# Minibinder design against a Micrarchaeota acetyltransferase

The target was an acetyltransferase, or possibly one domain of it, from unclassified Candidatus Micrarchaeota.

Target sequence: MTSIGKNQRVSASVSFQCKNLSIGDNCVIHDRVTFLGDEITIGDNVWIGQDAVLDGTGGLVIDDNVTIGIRACIFTHAGTKGFMLKKAPVKIGDYAWLMSGVTVNPGVKIGRDARVLNNALVTKDVDEASVASGAPAVVTGRVPEKERLSRVLKPQQS

Starting binder: MDSHKFTIWLNASDPKLTPDVTVKVVDEDDPSKSVPLDYKPTYDPESNRVTVEITFPDSLDKIDDQLLIIRYKDANGDEQTIIIENFRLKQ

All structures and changes in binding described here were predicted by computation, not measured.

## Step 1: Asn48Gly, Ile84Leu, Arg88Lys

On the binder, Asn48 had no steady contact, Ile84 lay against target Thr2 and Phe16, and Arg88 touched target Met1 and made backbone hydrogen bonds to Thr2 and Ile4. The predicted effect was negative, so the starting binder remained the working design. The variant could not be placed reliably, leaving the cause unknown.

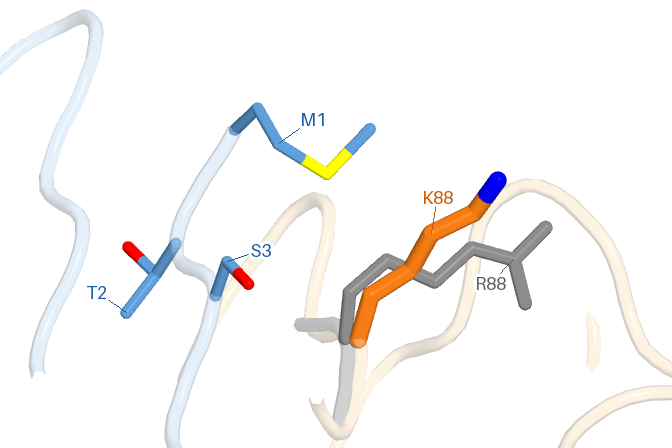
Arg88Lys beside target Met1, Thr2 and Ser3, with the old side chain gray, the new one orange and target residues blue. Each close-up shows one of several predicted models, with close polar atoms joined by dashes; only those that persist from model to model count as bonds in the text.

## Step 2: Phe6Gly, Thr7Tyr, Phe87Tyr

Phe6 contacted target Ile4, Gln8 and Val10, and Phe87 also touched Ile4. Thr7 paired its backbone with target Gln8 and Val10 and leaned on Arg9. The modelled interaction got weaker. No dependable pose emerged, but glycine may have both removed packing and loosened the binder's first strand.

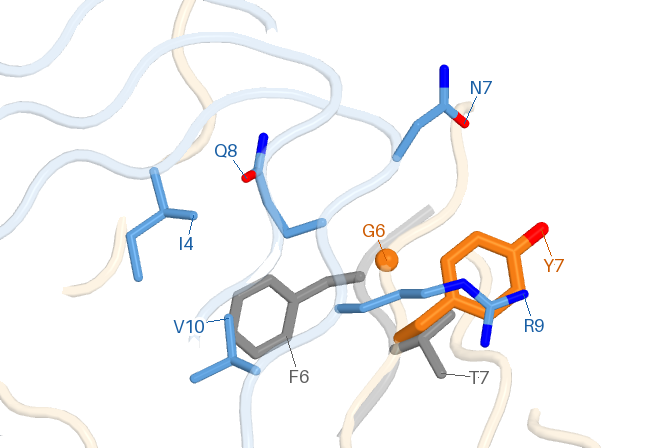
Thr7Tyr and Phe6Gly with target Ile4 and Asn7 through Val10.

## Step 3: Thr7Ala, Thr51Gln, Asn86Val

Thr7 rested on target Arg9, which Thr51 only grazed, and Asn86 made a backbone hydrogen bond to target Thr2. Together the mutations had a negative predicted effect. The new contacts were uncertain, though alanine favors strands less than threonine does.

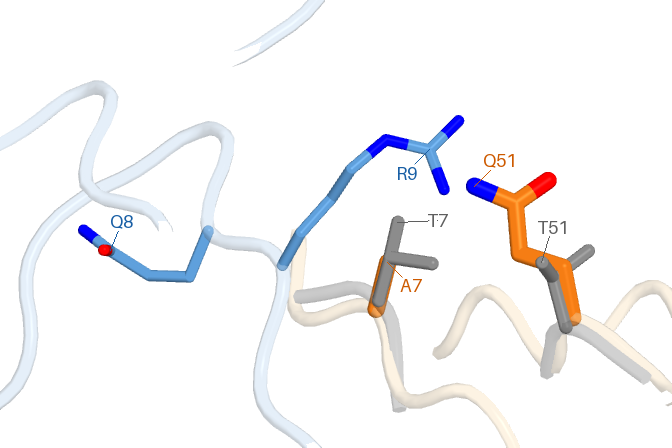
Thr7Ala and Thr51Gln near target Gln8 and Arg9, overlaid on the earlier pose.

## Step 4: Thr7Val, Arg49Phe, Phe87Tyr

Thr7 touched target Arg9, Arg49 formed a salt bridge with target Asp31, and Phe87 met target Ile4. A weaker modelled interaction followed, with no trustworthy pose. Phenylalanine cannot form a salt bridge, which may have contributed.

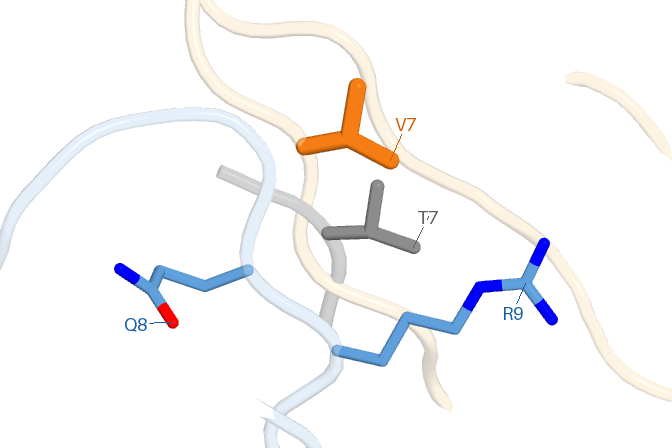
Thr7Val beside target Gln8 and Arg9.

## Step 5: Phe6Ala, Ile84Lys, Phe87Gln

Phe6 and Phe87 both contacted target Ile4, while Ile84 lay on target Thr2 and Phe16. The predicted effect was negative. Although the placement was unresolved, small or polar replacements plausibly suited this largely hydrophobic patch poorly.

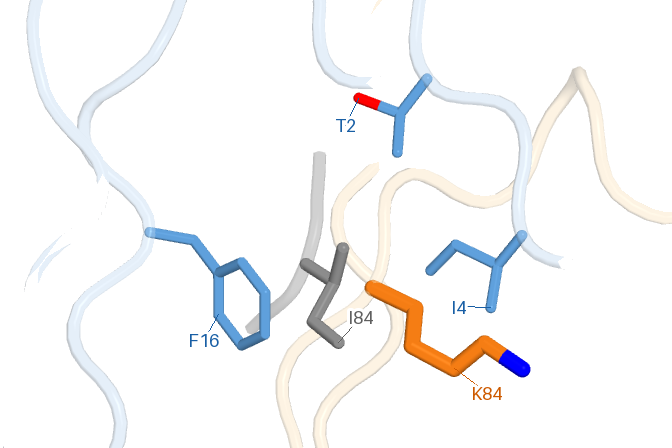
Ile84Lys with target Thr2, Ile4 and Phe16.

## Step 6: Glu85Asn, Phe87Trp, Lys90Tyr

Glu85 brushed target Thr2, and Phe87 touched target Ile4. Lys90 lay along target Ser3, Ile4, Gly5 and Ile23, hydrogen bonding to Ser22 and the Ile4 backbone. In the model, the interaction got weaker. No convincing pose showed whether the bulky rings fitted.

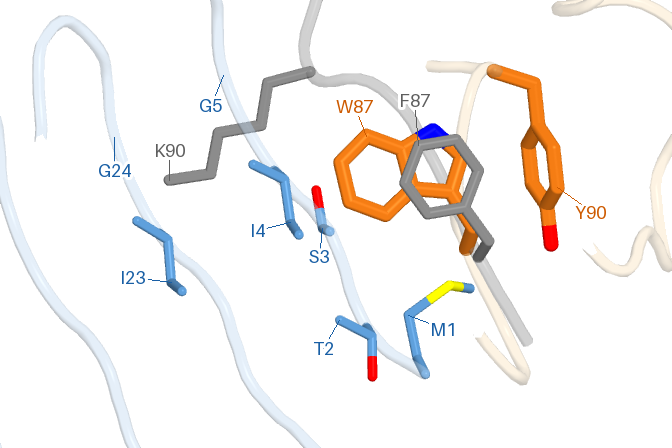
Lys90Tyr and Phe87Trp near target Met1 through Gly5, Ile23 and Gly24, overlaid on the earlier pose.

## Step 7: Trp9Phe, Arg49Met, Arg88Lys

Trp9 covered target Arg9 through Ser11 and Val28 through His30, pairing its backbone with Val10 and Ala12. Arg49 bridged to target Asp31, and Arg88 touched target Met1. This combination was negative in its predicted effect. The pose was uncertain, and losing the charge opposite Asp31 was one possible cause.

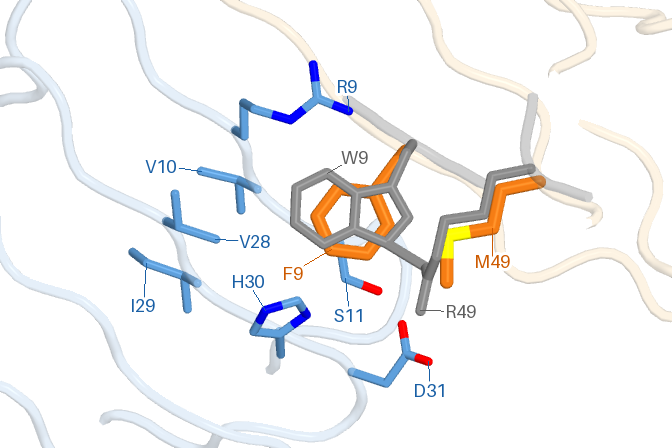
Trp9Phe and Arg49Met with target Arg9 through Ser11 and Val28 through Asp31.

## Step 8: Phe6Pro, Arg49Gln, Asn86Gln

Phe6 sat on target Ile4, Gln8 and Val10, Arg49 paired with target Asp31, and Asn86 bonded to the target Thr2 backbone. The modelled interaction weakened, and no firm placement was found. Proline lacks a backbone NH and may have distorted the pairing strand, while glutamine gave up the salt bridge.

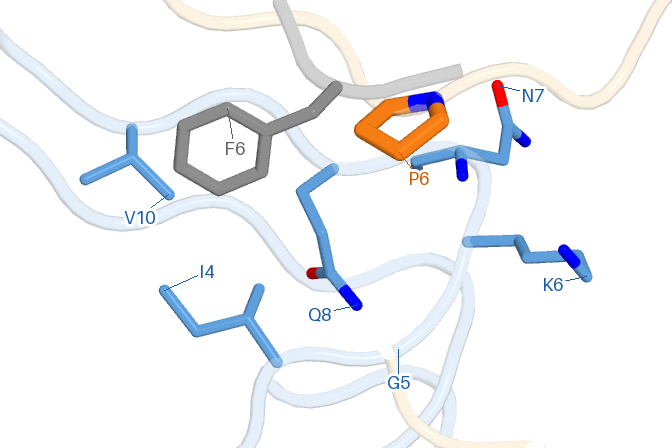
Phe6Pro alongside target Ile4 through Gln8 and Val10.

## Step 9: Phe6Leu, Trp9Asn, Leu89Tyr

Phe6 and Trp9 both contacted target Val10 and nearby residues, whereas Leu89 only skimmed target Ser3 and Ile4. The predicted effect was negative. The contacts could not be established, but asparagine's low strand preference may have played a part.

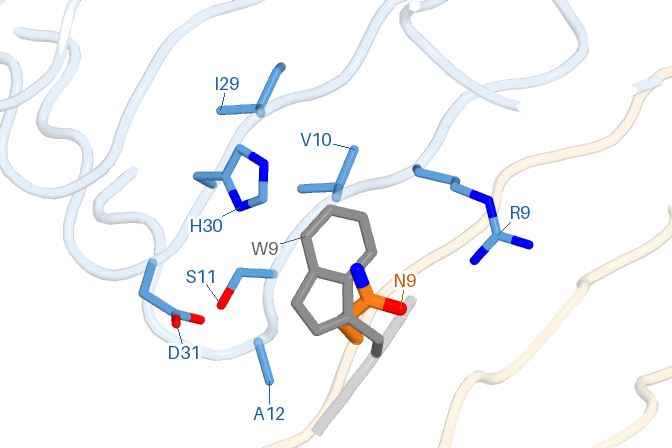
Trp9Asn near target Arg9 through Ala12 and Ile29 through Asp31, overlaid on the earlier pose.

## Step 10: Trp9Ile, Ser47Thr, Ile82Ala

Trp9 reached from target Arg9 across to His30, Ser47 had no steady partner, and Ile82 touched target Ala12. The modelled interaction got much stronger, and this variant became the working design.

Ile9 kept the backbone bonds to target Val10 and Ala12 but packed only against Arg9 and Val10. Ala82 still touched target Ala12, and Thr47 had no steady contact. The reduced packing did not explain the gain. Strand-favoring isoleucine may have steadied the pairing, or the smaller side chains may have eased crowding, but no mutation was isolated.

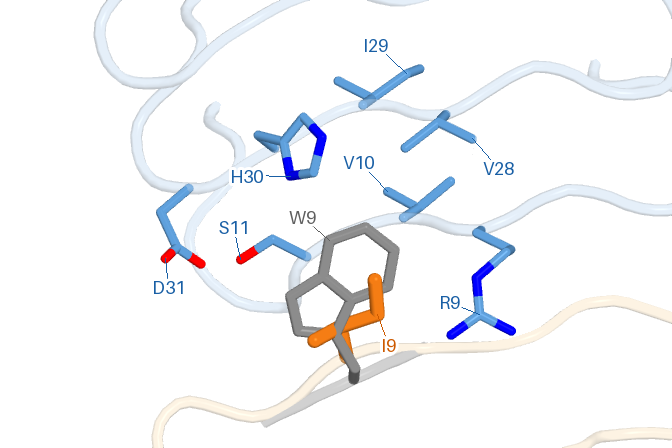
Trp9Ile with target Arg9 through Ser11 and Val28 through Asp31.

## Step 11: Met1Ser, Ser3Pro, Lys5Thr

The binder's Met1 and Ser3 had no steady contacts, while Lys5 paired its backbone with target Asn7 and Gln8. The predicted effect was strongly positive, and all these mutations joined the working design.

Thr5 kept the pairing, Ser1 and Pro3 grazed target Lys6, and binder Asp2 gained a backbone hydrogen bond to Lys6. Packing was lost between Phe6 and target Val10, Ile9 and target Arg9, and Lys90 and target Gly5. Proline may have ordered the binder's N-terminus, while threonine could have favored the strand and removed a positive charge near target Lys6.

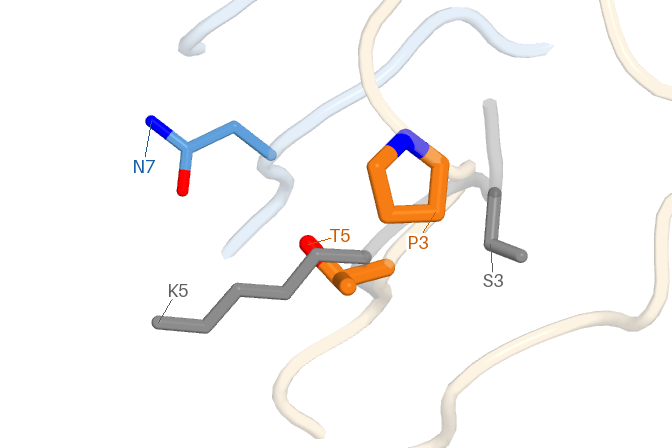
Lys5Thr and Ser3Pro near target Asn7.

## Step 12: Thr47Ser, Phe87Tyr, Leu89Met

In the working design, Thr47 now touched target Ser158. Phe87 only brushed target Met1 and Thr2, and Leu89 grazed target Ile4. The modelled interaction became far weaker, without a reliable pose. Such modest contacts did not account for the drop; positions 87 and 89 might also support the binder's fold.

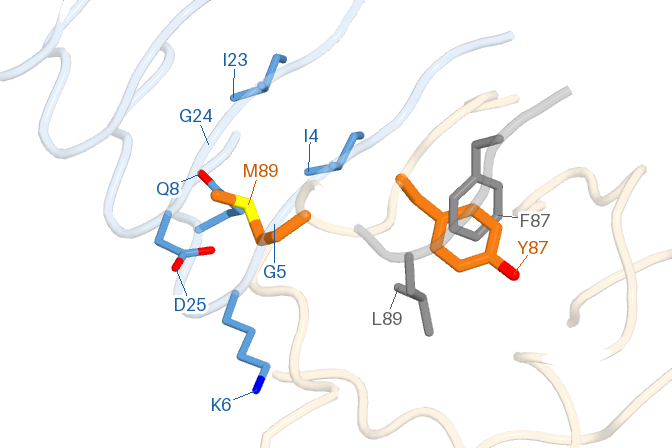
Phe87Tyr and Leu89Met near target Ile4, Gly5, Lys6, Gln8 and Ile23 through Asp25, overlaid on the earlier pose.

## Step 13: Ser1Asp, Ile84Val, Glu85Tyr

Ser1 lightly touched target Lys6, Ile84 lay on target Thr2 and Phe16, and Glu85 skimmed Thr2. A large negative effect was predicted. The pose was unresolved, but valine, like leucine and lysine earlier, may have matched the Phe16 surface less well than isoleucine.

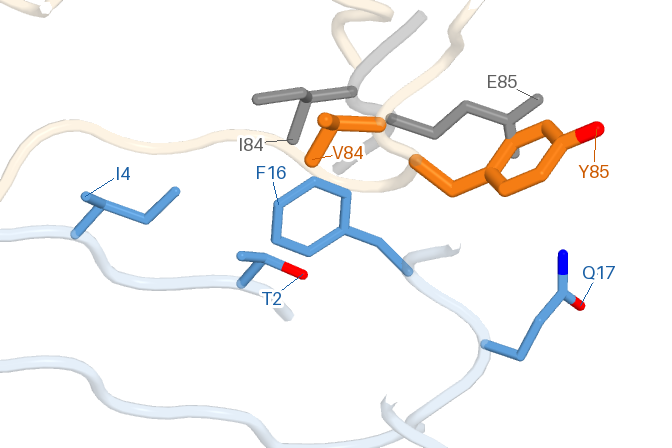
Ile84Val and Glu85Tyr with target Thr2, Ile4, Phe16 and Gln17.

## Step 14: Pro3Val, Phe6Lys, Phe87Met

Pro3 grazed target Lys6, Phe6 rested on target Ile4 and Gln8, and Phe87 brushed target Met1 and Thr2. The modelled interaction got much weaker. No dependable placement emerged, though losing the Phe6 ring beside hydrophobic Ile4 was again a plausible cost.

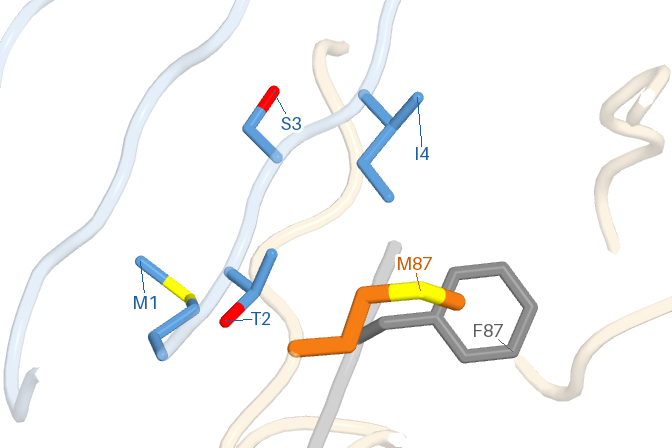
Phe87Met beside target Met1 through Ile4.

## Step 15: Ile9His, Leu89Gln, Lys90Phe

Ile9 packed against target Val10, and Leu89 skimmed target Ile4. Lys90 lay on target Ser3 and Ile4 and hydrogen bonded to Ser22. The predicted effect was strongly negative. The contacts were uncertain, but phenylalanine has no polar side-chain group to offer Ser22.

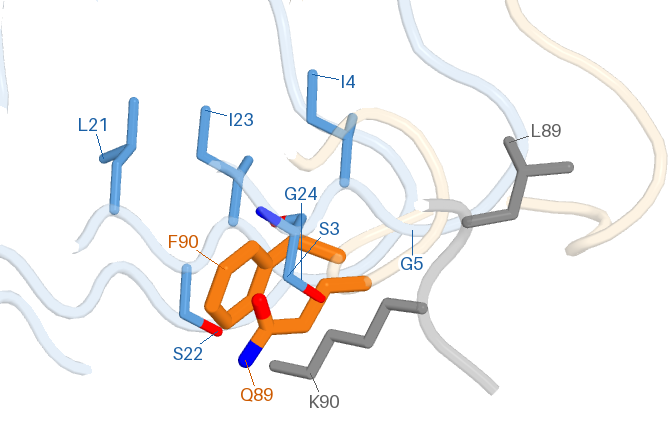
Lys90Phe and Leu89Gln near target Ser3 through Gly5 and Leu21 through Gly24, overlaid on the earlier pose.

## Step 16: Ser1Arg, Ile9Val, Lys90Glu

Ser1 grazed target Lys6, Ile9 touched target Val10, and Lys90 bonded to target Ile4 and Ser22. The modelled interaction weakened sharply, with no trustworthy pose. Glutamate cannot donate hydrogen bonds as lysine does, and arginine may have repelled target Lys6. Valine also favors strands, so any cost at position 9 would have had another source.

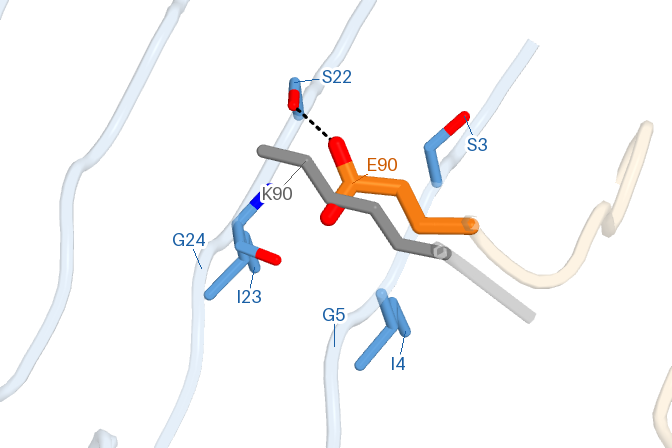
Lys90Glu with target Ser3 through Gly5 and Ser22 through Gly24.

## Step 17: Thr5Lys, Ile9Trp, Ala82Ile

These mutations restored starting residues. Thr5 paired with target Asn7 and Gln8, Ile9 paired with target Val10 and Ala12, and Ala82 touched Ala12. The predicted effect was large and negative.

The backbone bonds and the Ala12 contact survived. Trp9 regained target Arg9, Ser11, Val28 and His30, and Lys90 regained target Gly5. Broader contact therefore did not improve the prediction. At least one of Thr5, Ile9 and Ala82 evidently mattered, possibly through a better-fitting strand pairing.

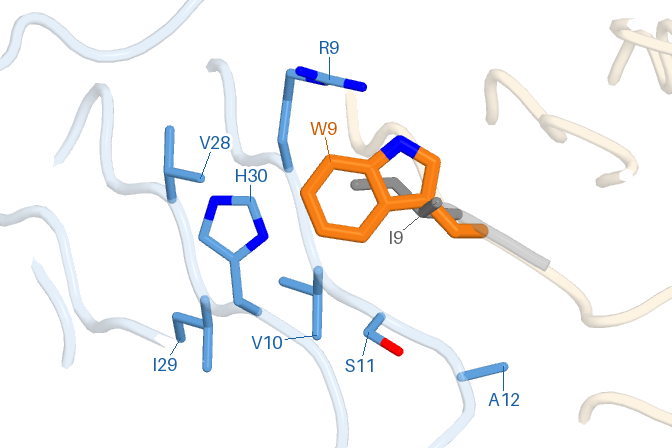
Ile9Trp with target Arg9 through Ala12 and Val28 through His30.

## The resulting design

The best design came from step 11 and carried Met1Ser, Ser3Pro, Lys5Thr, Trp9Ile, Ser47Thr and Ile82Ala. Its modelled interaction was much stronger than the starting binder's, and its interface was predicted with confidence.

Final sequence: SDPHTFTIILNASDPKLTPDVTVKVVDEDDPSKSVPLDYKPTYDPETNRVTVEITFPDSLDKIDDQLLIIRYKDANGDEQTAIIENFRLKQ

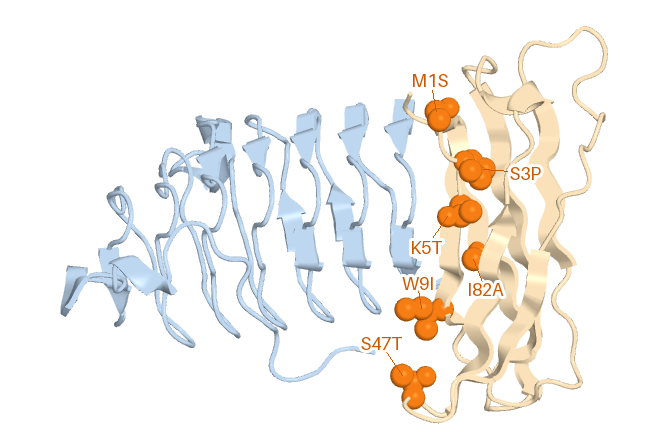
The whole final complex, with the target pale blue, the binder pale orange and mutated side chains as orange spheres.

## What the target wants from a binder

The predictions favored backbone pairing along the target's N-terminal segment. Binder positions 5, 7 and 9 paired with target Asn7, Gln8, Val10 and Ala12, while positions 86, 88 and 90 bonded to target Thr2 and Ile4. The preferred combination had beta-branched Thr5, Thr7 and Ile9, with Pro3 in the preceding loop and a small Ala82 beside target Ala12.

Around this pairing, the predictions favored hydrophobic Phe6 against target Ile4 and Ile84 against target Phe16, positively charged Arg49 opposite target Asp31, and Lys90 bonding to target Ser22. Binder Ile8 and Tyr72 also packed against target Ala12.

Disfavored variants included those that replaced Phe6, Ile84 or Phe87, neutralized Arg49, put aromatic or acidic residues at position 90, or restored Lys5, Trp9 and Ile82 together. Because mutations always came in groups, each single-position preference remained an inference.